User: A phenylalanine on a target strand sits in this binding site, where a minibinder pairs with it backbone to backbone. The target is an archaeal class II aldolase/adducin N-terminal domain-containing protein.

Target: MKEGRIRFNSIFVSNQSPRDPRIEELKEWCGEFQKNKLTPEVEGNYTGNLSFRSKEGFVITASGLKSKENLTDKCFVYVKDYEEQSNTFYVEGKKQPSSETIMHSLIYRNNEEVNAVFHGHNDTIVANAKKMGLPVTEKEYKSGTIELAKEVLKALGDNKLIVLKNHGFVSLGTTMKEAGELALATLNRSKAAKLATSRN

Starting binder: MTLEELKLLVEEKAKELYKASQEGNKEKMKEILAELYQIGLQIFKKVFPKSTRKPVIKVSYNPEDNFLIIYVAPKEEQ

Predicted complex (target, then binder):
Amino acid sequence: MKEGRIRFNSIFVSNQSPRDPRIEELKEWCGEFQKNKLTPEVEGNYTGNLSFRSKEGFVITASGLKSKENLTDKCFVYVKDYEEQSNTFYVEGKKQPSSETIMHSLIYRNNEEVNAVFHGHNDTIVANAKKMGLPVTEKEYKSGTIELAKEVLKALGDNKLIVLKNHGFVSLGTTMKEAGELALATLNRSKAAKLATSRN
Amino acid sequence: MTLEELKLLVEEKAKELYKASQEGNKEKMKEILAELYQIGLQIFKKVFPKSTRKPVIKVSYNPEDNFLIIYVAPKEEQ
């Protein structure tokens, strides 16, 4: 089973994997997220999706990855363009991009200083978001929809990390390091918040 | 047709394809897929206008997840 349902069309204009040297750093963050259970496995596929801004578009993890560790270049997809009215991406790579590609695309389009978008799933972060003072989206939408992406934009404001209600989180950065470290720090805060709650 | 208009036509055909799939109308699905192939040829001319190589167009549809993939590229030399 895929991590999520693909809800967009794709026009592949090249069957070659992207060749941005920063992909090596993205592989490392994918591994780090998996080790910290920020991209948990569901039905044989690892959830979550990580991307960074490249050229006029971005490089994102492919859909349906069986692991976020030891990824090869074919596990990444370059997304050139998204036309909202046609719900279609121009894509270069060997695989479909992540089911959440619409959300990543809209974040990059509306936030020129953002160069990394790291989306993960973690029940502890989601459950403790309000106690931690984290922004949380108001409405729930199915993953991979433009409605979810617009709800994320509405809730984002000036924040670098937001929680998607009953779903997961999105961590933003001007660099991959910033997005990754913010996610890890937030995870640690959520564990502390959980322990405080359990002591009653 | 402009590239923008071709992309909108792809979306229109994707909606028709979904409806045909829900109705179990395999013959209509085949017709729509053939139309998408022709649209792909037009997209090729817009995206690779200087290419002298033959186009490679592949159209696939996933009825379970309801998404369309169109591959549009010049044929690679061996």
């Amino acid at each position: 089973m895929k991590e999520g349902r693909i809800r967009f069309n794709s026009i592949f204009v090249s069957n070659q994997s992207p060749r941005d040297p920063r992909i090596e750093e993205l592989k490392e963050w994918c591994g780090e997220f998996q080790k910290n259970k920020l991209t948990p496995e569901v039905e044989g596929n690892y959830t979550g999706n990580l991307s960074f801004r490249s050229k006029e578009g971005f490089v994102i993890t492919a859909s349906g990855l069986k692991s976020k560790e030891n990824l090869t270049d074919k596990c990444f997809v370059y997304v050139k363009d998204y036309e909202e009215q046609s719900n279609t991406f121009y894509v270069e790579g060997k695989k479909q991009p992540s089911s959440e590609t619409i959300m990543h695309s809209l974040i990059y389009r509306n936030n020129e200083e953002v160069n990394a978008v790291f989306h993960g799933h973690n029940d502890t972060i989601v459950a403790n978001a309000k106690k931690m003072g984290l922004p949380v989206t108001e409405k729930e939408y199915k993953s991979g929809t433009i409605e979810l992406a617009k709800e994320v934009l509405k809730a984002l404001g000036d924040n670098k990390l937001i929680v998607l209600k009953n779903h997961g989180f999105v961590s933003l950065g001007t660099t991959m390091k910033e997005a990754g470290e913010l996610a890890l720090a937030t995870l640690n805060r959520s564990k502390a918040a959980k322990l405080a709650t359990s002591r009653n | 047709m402009t590239l923008e208009e071709l992309k909108l036509l792809v979306e229109e055909k994707a909606k028709e394809l979904y409806k045909a799939s829900q109705e179990g109308n395999k013959e209509k699905m085949k017709e729509i897929l053939a139309e998408l192939y022709q649209i792909g040829l037009q997209i090729f001319k817009k995206v690779f206008p200087k290419s002298t190589r033959k186009p490679v167009i592949k159209v696939s549809y996933n009825p379970e997840d309801n998404f369309l993939i169109i591959y549009v590229a010049p044929k690679e030399e061996q």

How do they meet?

Model: The binder's second strand runs along target Ser10 to Phe12, while its first helix rests against target Glu83, Gln85, Ser86 and Tyr90. All structures here are predictions, and every binding outcome is inferred from them without measurement.

User: The first trial is A73R. Binder Ala73, on the second strand, only grazes target Val13.

Model: This is expected to hurt badly, so the start remains the working design. No reliable bound arrangement emerges, leaving no contacts to explain why.

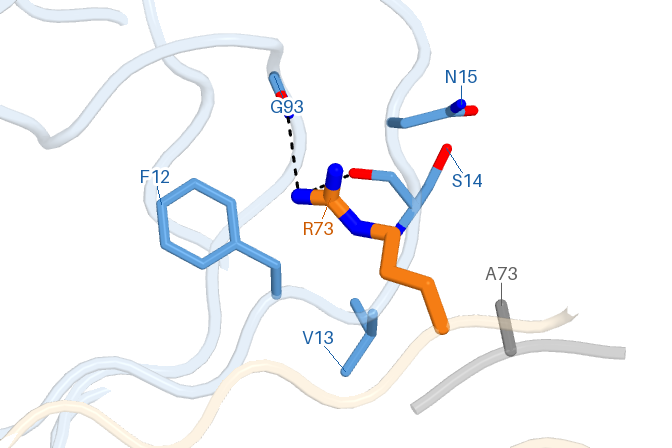
A73R near target Val13, Ser14 and Asn15, with the old side chain gray, the new one orange and target residues blue. Here and below, any dashes link polar atoms that lie close in one sampled model; the description keeps to bonds found in a majority of the models.

User: What about I69V? That strand isoleucine lies against target Phe12 and Gln96.

Model: Predicted binding hardly moves, and Ile69 stays. Valine keeps Phe12 but loses Gln96, suggesting that the latter contact matters little.

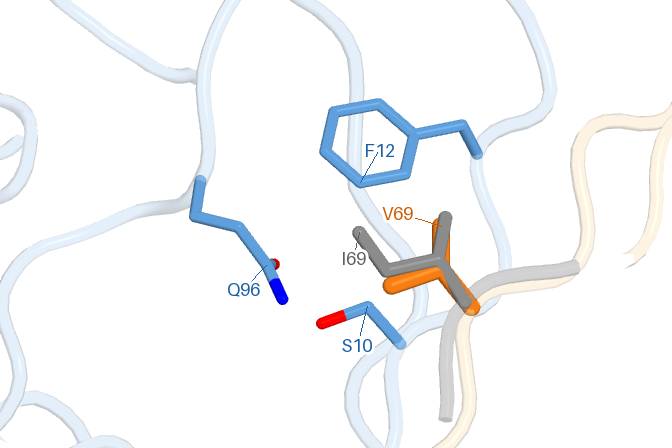
I69V beside target Phe12 and Gln96.

User: On the first helix, binder Glu11 hydrogen-bonds to target Asn9 and touches Ser86. What does E11N do?

Model: It is expected to help greatly and enters the working design. Asparagine keeps both contacts and adds a hydrogen bond to the backbone of target Gln85, plausibly because its amide can donate where glutamate cannot. Binder Ile43 also reaches target Ile11, while binder Lys7 trades its Asp81 salt bridge and Glu83 contact for target Thr88.

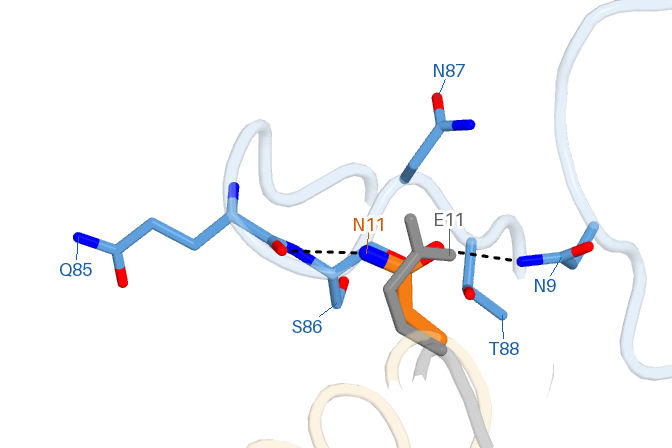
E11N among target Asn9, Gln85 and Ser86.

User: And L8T with I70L? Binder Leu8 rests on target Gln85 and Ser86, and Ile70 pairs with the backbone of target Ser10 and Phe12.

Model: Together they are expected to hurt severely, and neither is kept. Thr8 only skims Ser86, while Leu70 keeps the pairing and touches target Ile11. Binder Asn11 loses its Gln85 bond and Ile43 its Ile11 contact. These losses may contribute, but neither mutation can be blamed alone.

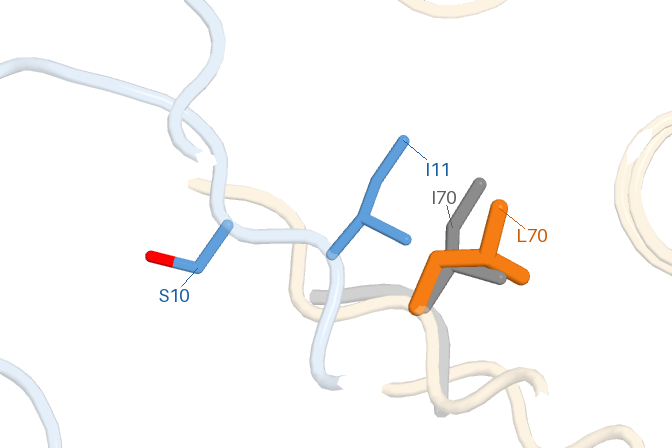
I70L beside target Ser10 and Ile11.

User: How about Y71E with V72M? On the binder strand, Tyr71 contacts target Phe12 and Asn15, and Val72 pairs with Phe12's backbone.

Model: The pair is expected to hurt a great deal and is dropped. The backbone pairing survives, but Glu71 touches only Phe12, and binder Ile43 leaves target Ile11. A charge beside the aromatic ring or methionine's extra length could be responsible.

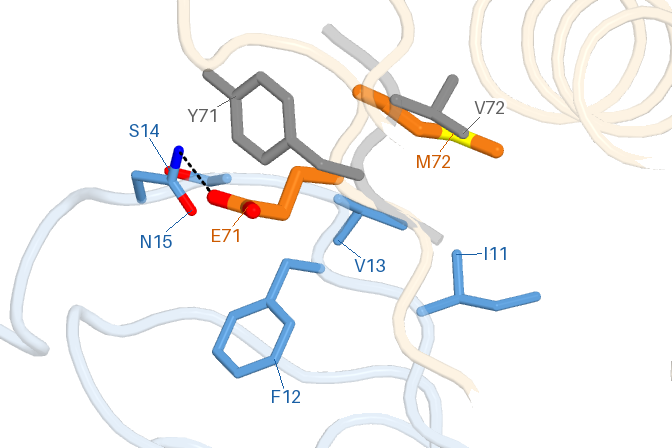
Y71E and V72M along target Ile11 to Asn15.

User: Take K7E with I70F. Binder Lys7 touches target Ile11 and Thr88 and bonds to Asp81's backbone, while Ile70 pairs with the target strand.

Model: The prediction is essentially level, so the working design stands. Glu7 hydrogen-bonds to target Tyr90 but sits near the like charge of Glu83. Binder Phe70 and Val72 reach target Ile11, while Asn11 loses both hydrogen bonds. Gains and losses may cancel.

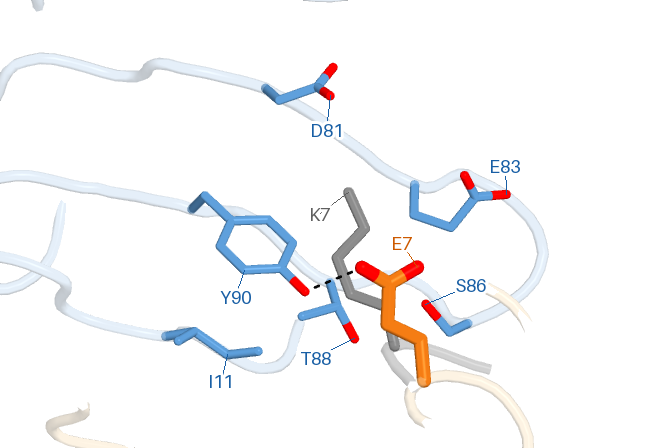
K7E near target Asp81, Glu83 and Tyr90.

User: Binder Phe67, on the second strand, leans on target Ile6. What of F67Y?

Model: It is expected to hurt, so Phe67 remains. Tyrosine still meets Ile6, binder Lys7 loses target Thr88, and binder Asp65 gains a salt bridge to target Arg5. These shifts offer no clear cause.

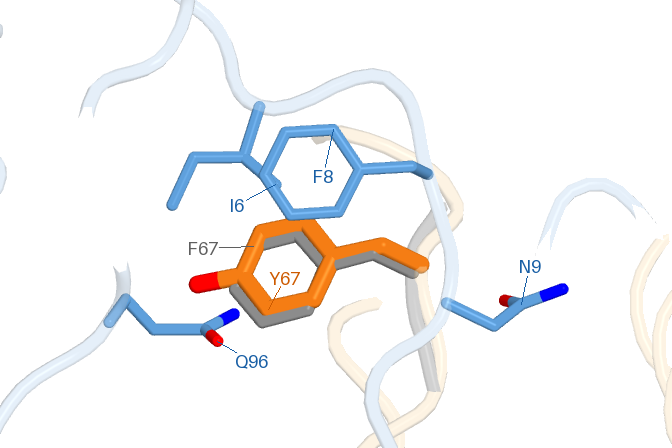
F67Y near target Ile6 and Phe8.

User: What about K7S with A73Y? Lys7 contacts target Ile11, Thr88 and Asp81, and Ala73 just brushes target Val13.

Model: This combination is expected to help, and both mutations join the working design. Ser7 touches target Glu83 and hydrogen-bonds to Tyr90. Tyr73 spreads over target Val13, Ser14 and Asn15, hydrogen-bonding to the last. Binder Val72 gains target Ile11, though Asn11 loses its Gln85 bond. The ring's broader coverage is a plausible benefit, but the credit cannot be divided.

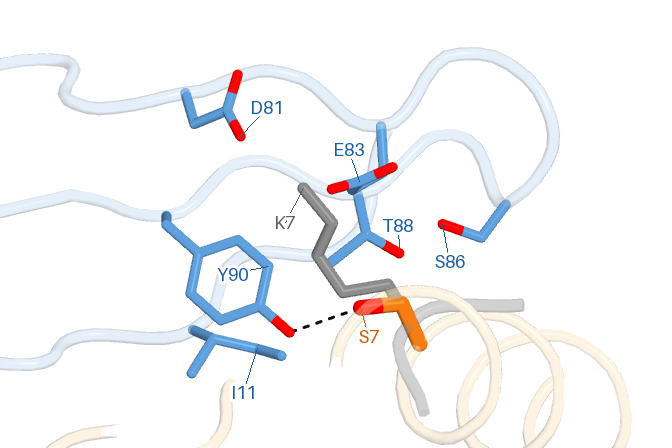
K7S near target Glu83, Thr88 and Tyr90.

User: Suppose F67Y comes with I69V. Phe67 meets target Ile6, and Ile69 meets target Phe12 and Gln96.

Model: No real change is predicted, and neither is adopted. Only the Gln96 contact disappears. Tyrosine's earlier penalty therefore seems to depend on context.

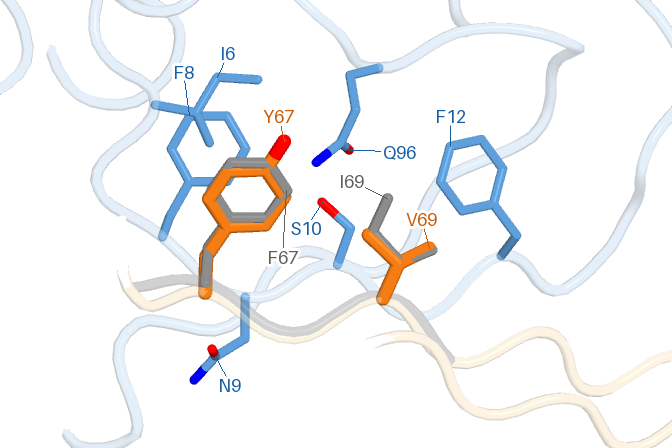
F67Y and I69V with target Ile6, Phe12 and Gln96.

User: And E4K with I69V? Binder Glu4, on the first helix, sits near the like-charged target Glu83, and Ile69 touches target Phe12 and Gln96.

Model: Expected binding is about the same, so both are left out. Lys4 lies against Glu83, and Val69 retains only Phe12. Relieving the repulsion apparently offers little.

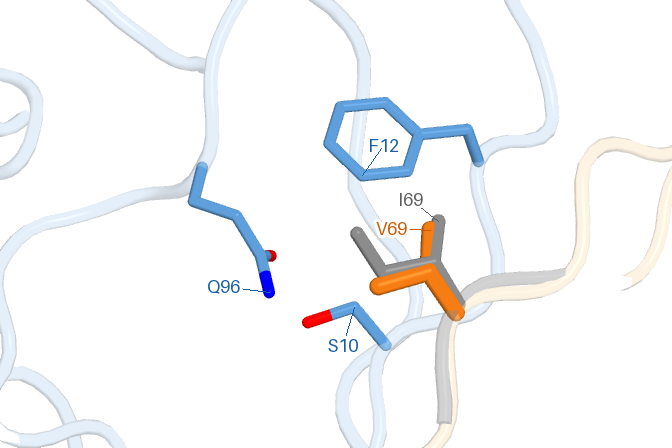
I69V with target Ser10, Phe12 and Gln96.

User: What happens with L68V and I69Q? Binder Leu68 touches target Asn9 and bonds through its backbone to Asn9 and Ser10. Ile69 covers target Phe12 and Gln96.

Model: They come out neutral in the prediction and are not carried forward. Val68 loses the packing but keeps the backbone bonds, and Gln69 reaches both partners. Elsewhere, binder Phe67 shifts from target Ile6 to Arg7. Backbone pairing may matter more here than these side chains.

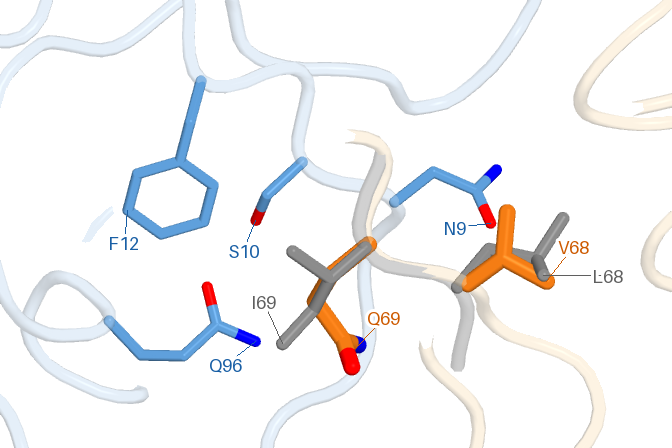
L68V and I69Q beside target Asn9, Ser10 and Phe12.

User: Consider E4R with Y71P. Glu4 neighbors target Glu83, and Tyr71 now touches only target Phe12.

Model: Modelled binding holds steady, as does the working design. Arg4 forms a salt bridge with Glu83 and a hydrogen bond to target Gln85. Pro71 scarcely reaches Phe12, and binder Tyr73 loses its Asn15 bond, so gains on the helix may offset losses on the strand.

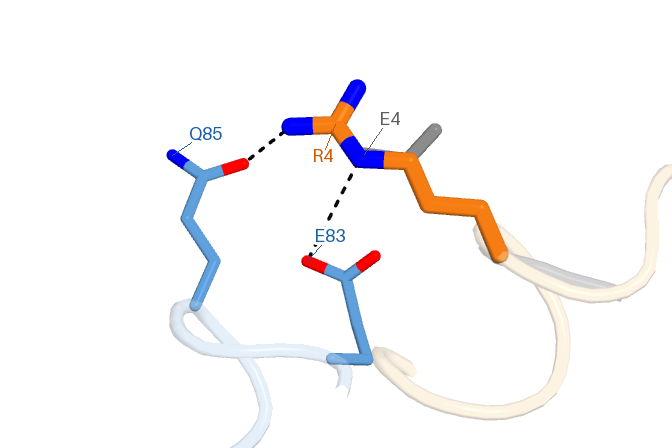
E4R beside target Glu83 and Gln85.

User: How about E4K with D65W? Glu4 faces target Glu83, while Asp65, in a binder loop, forms a salt bridge with target Lys2 and touches Arg5.

Model: The pair is expected neither to help nor to hurt, and is set aside. Lys4 touches Glu83. Trp65 rests on target Arg5 and Ile6 and bonds to Arg5 through its backbone, perhaps compensating for the lost salt bridge.

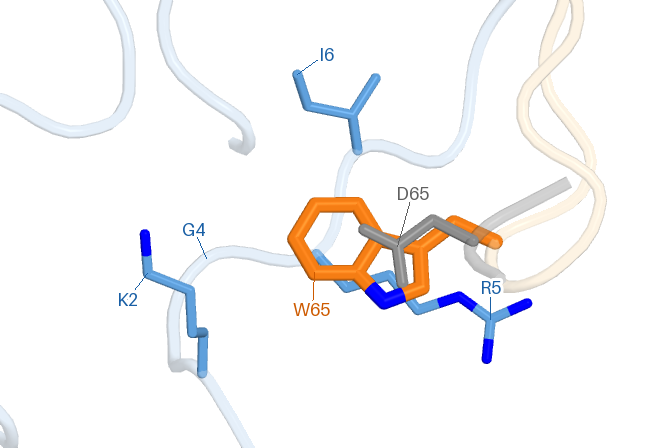
D65W near target Lys2, Arg5 and Ile6.

User: What does L8E do, given that Leu8 rests on target Gln85 and Ser86?

Model: Little difference is expected, and leucine stays. Glutamate only grazes both residues, suggesting that this packing is dispensable in the working design.

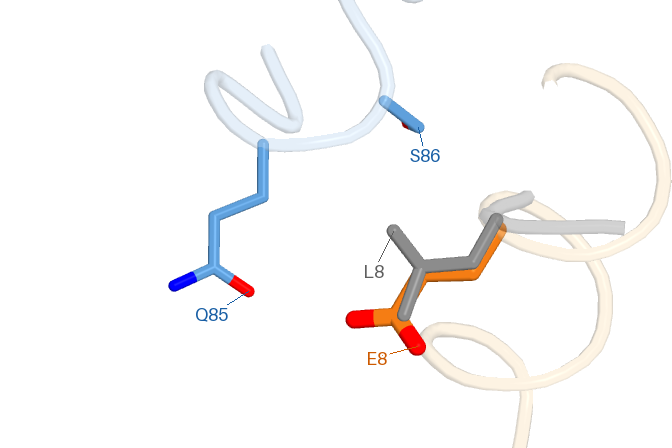
L8E beside target Gln85 and Ser86.

User: And F67Y with Y71K? The old rings touch target Ile6 and Phe12, respectively.

Model: The predicted result is a tie, so neither is kept. Tyr67 holds Ile6, Lys71 makes only faint contact with Phe12, and binder Tyr73 loses its Asn15 bond. A ring at position 71 appears optional here.

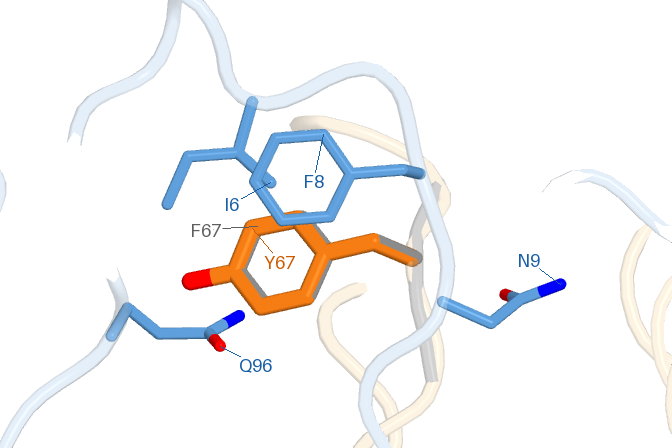
F67Y with target Ile6, Phe8 and Asn9.

User: Which design is best overall?

Model: The one carrying E11N, K7S and A73Y, which is predicted to bind far better than the start, with a confidently modelled interface.

Final binder: MTLEELSLLVNEKAKELYKASQEGNKEKMKEILAELYQIGLQIFKKVFPKSTRKPVIKVSYNPEDNFLIIYVYPKEEQ

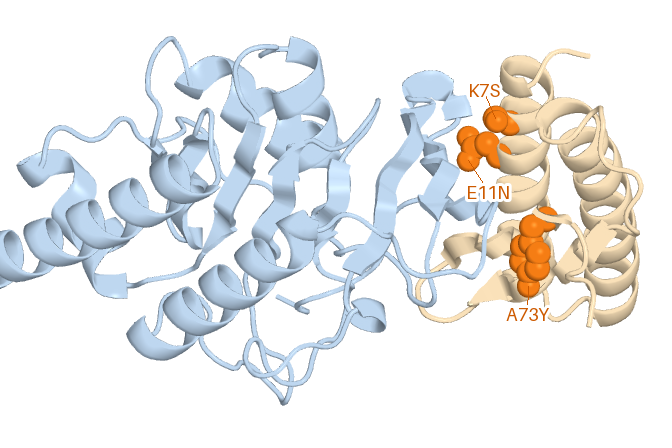
The final complex, with the target pale blue, the binder pale orange and side chains that differ from the start as orange spheres.

User: What does this target want from a binder?

Model: The predictions favor a strand whose positions 68, 70 and 72 pair with the backbone of target Ser10 and Phe12. On the helix, they favor a short, neutral amide at position 11, near target Asn9 and Ser86. They also favor a small hydroxyl at 7, facing target Tyr90, together with tyrosine at 73 across target Val13 to Asn15.

Binder positions 4, 65 and 69 appear tolerant, and phenylalanine is the safer choice at 67. The predictions argue against arginine at 73 and against two combinations, L8T with I70L and Y71E with V72M. Both combinations keep the strand paired, so backbone bonds alone seem insufficient without suitable side chains around them.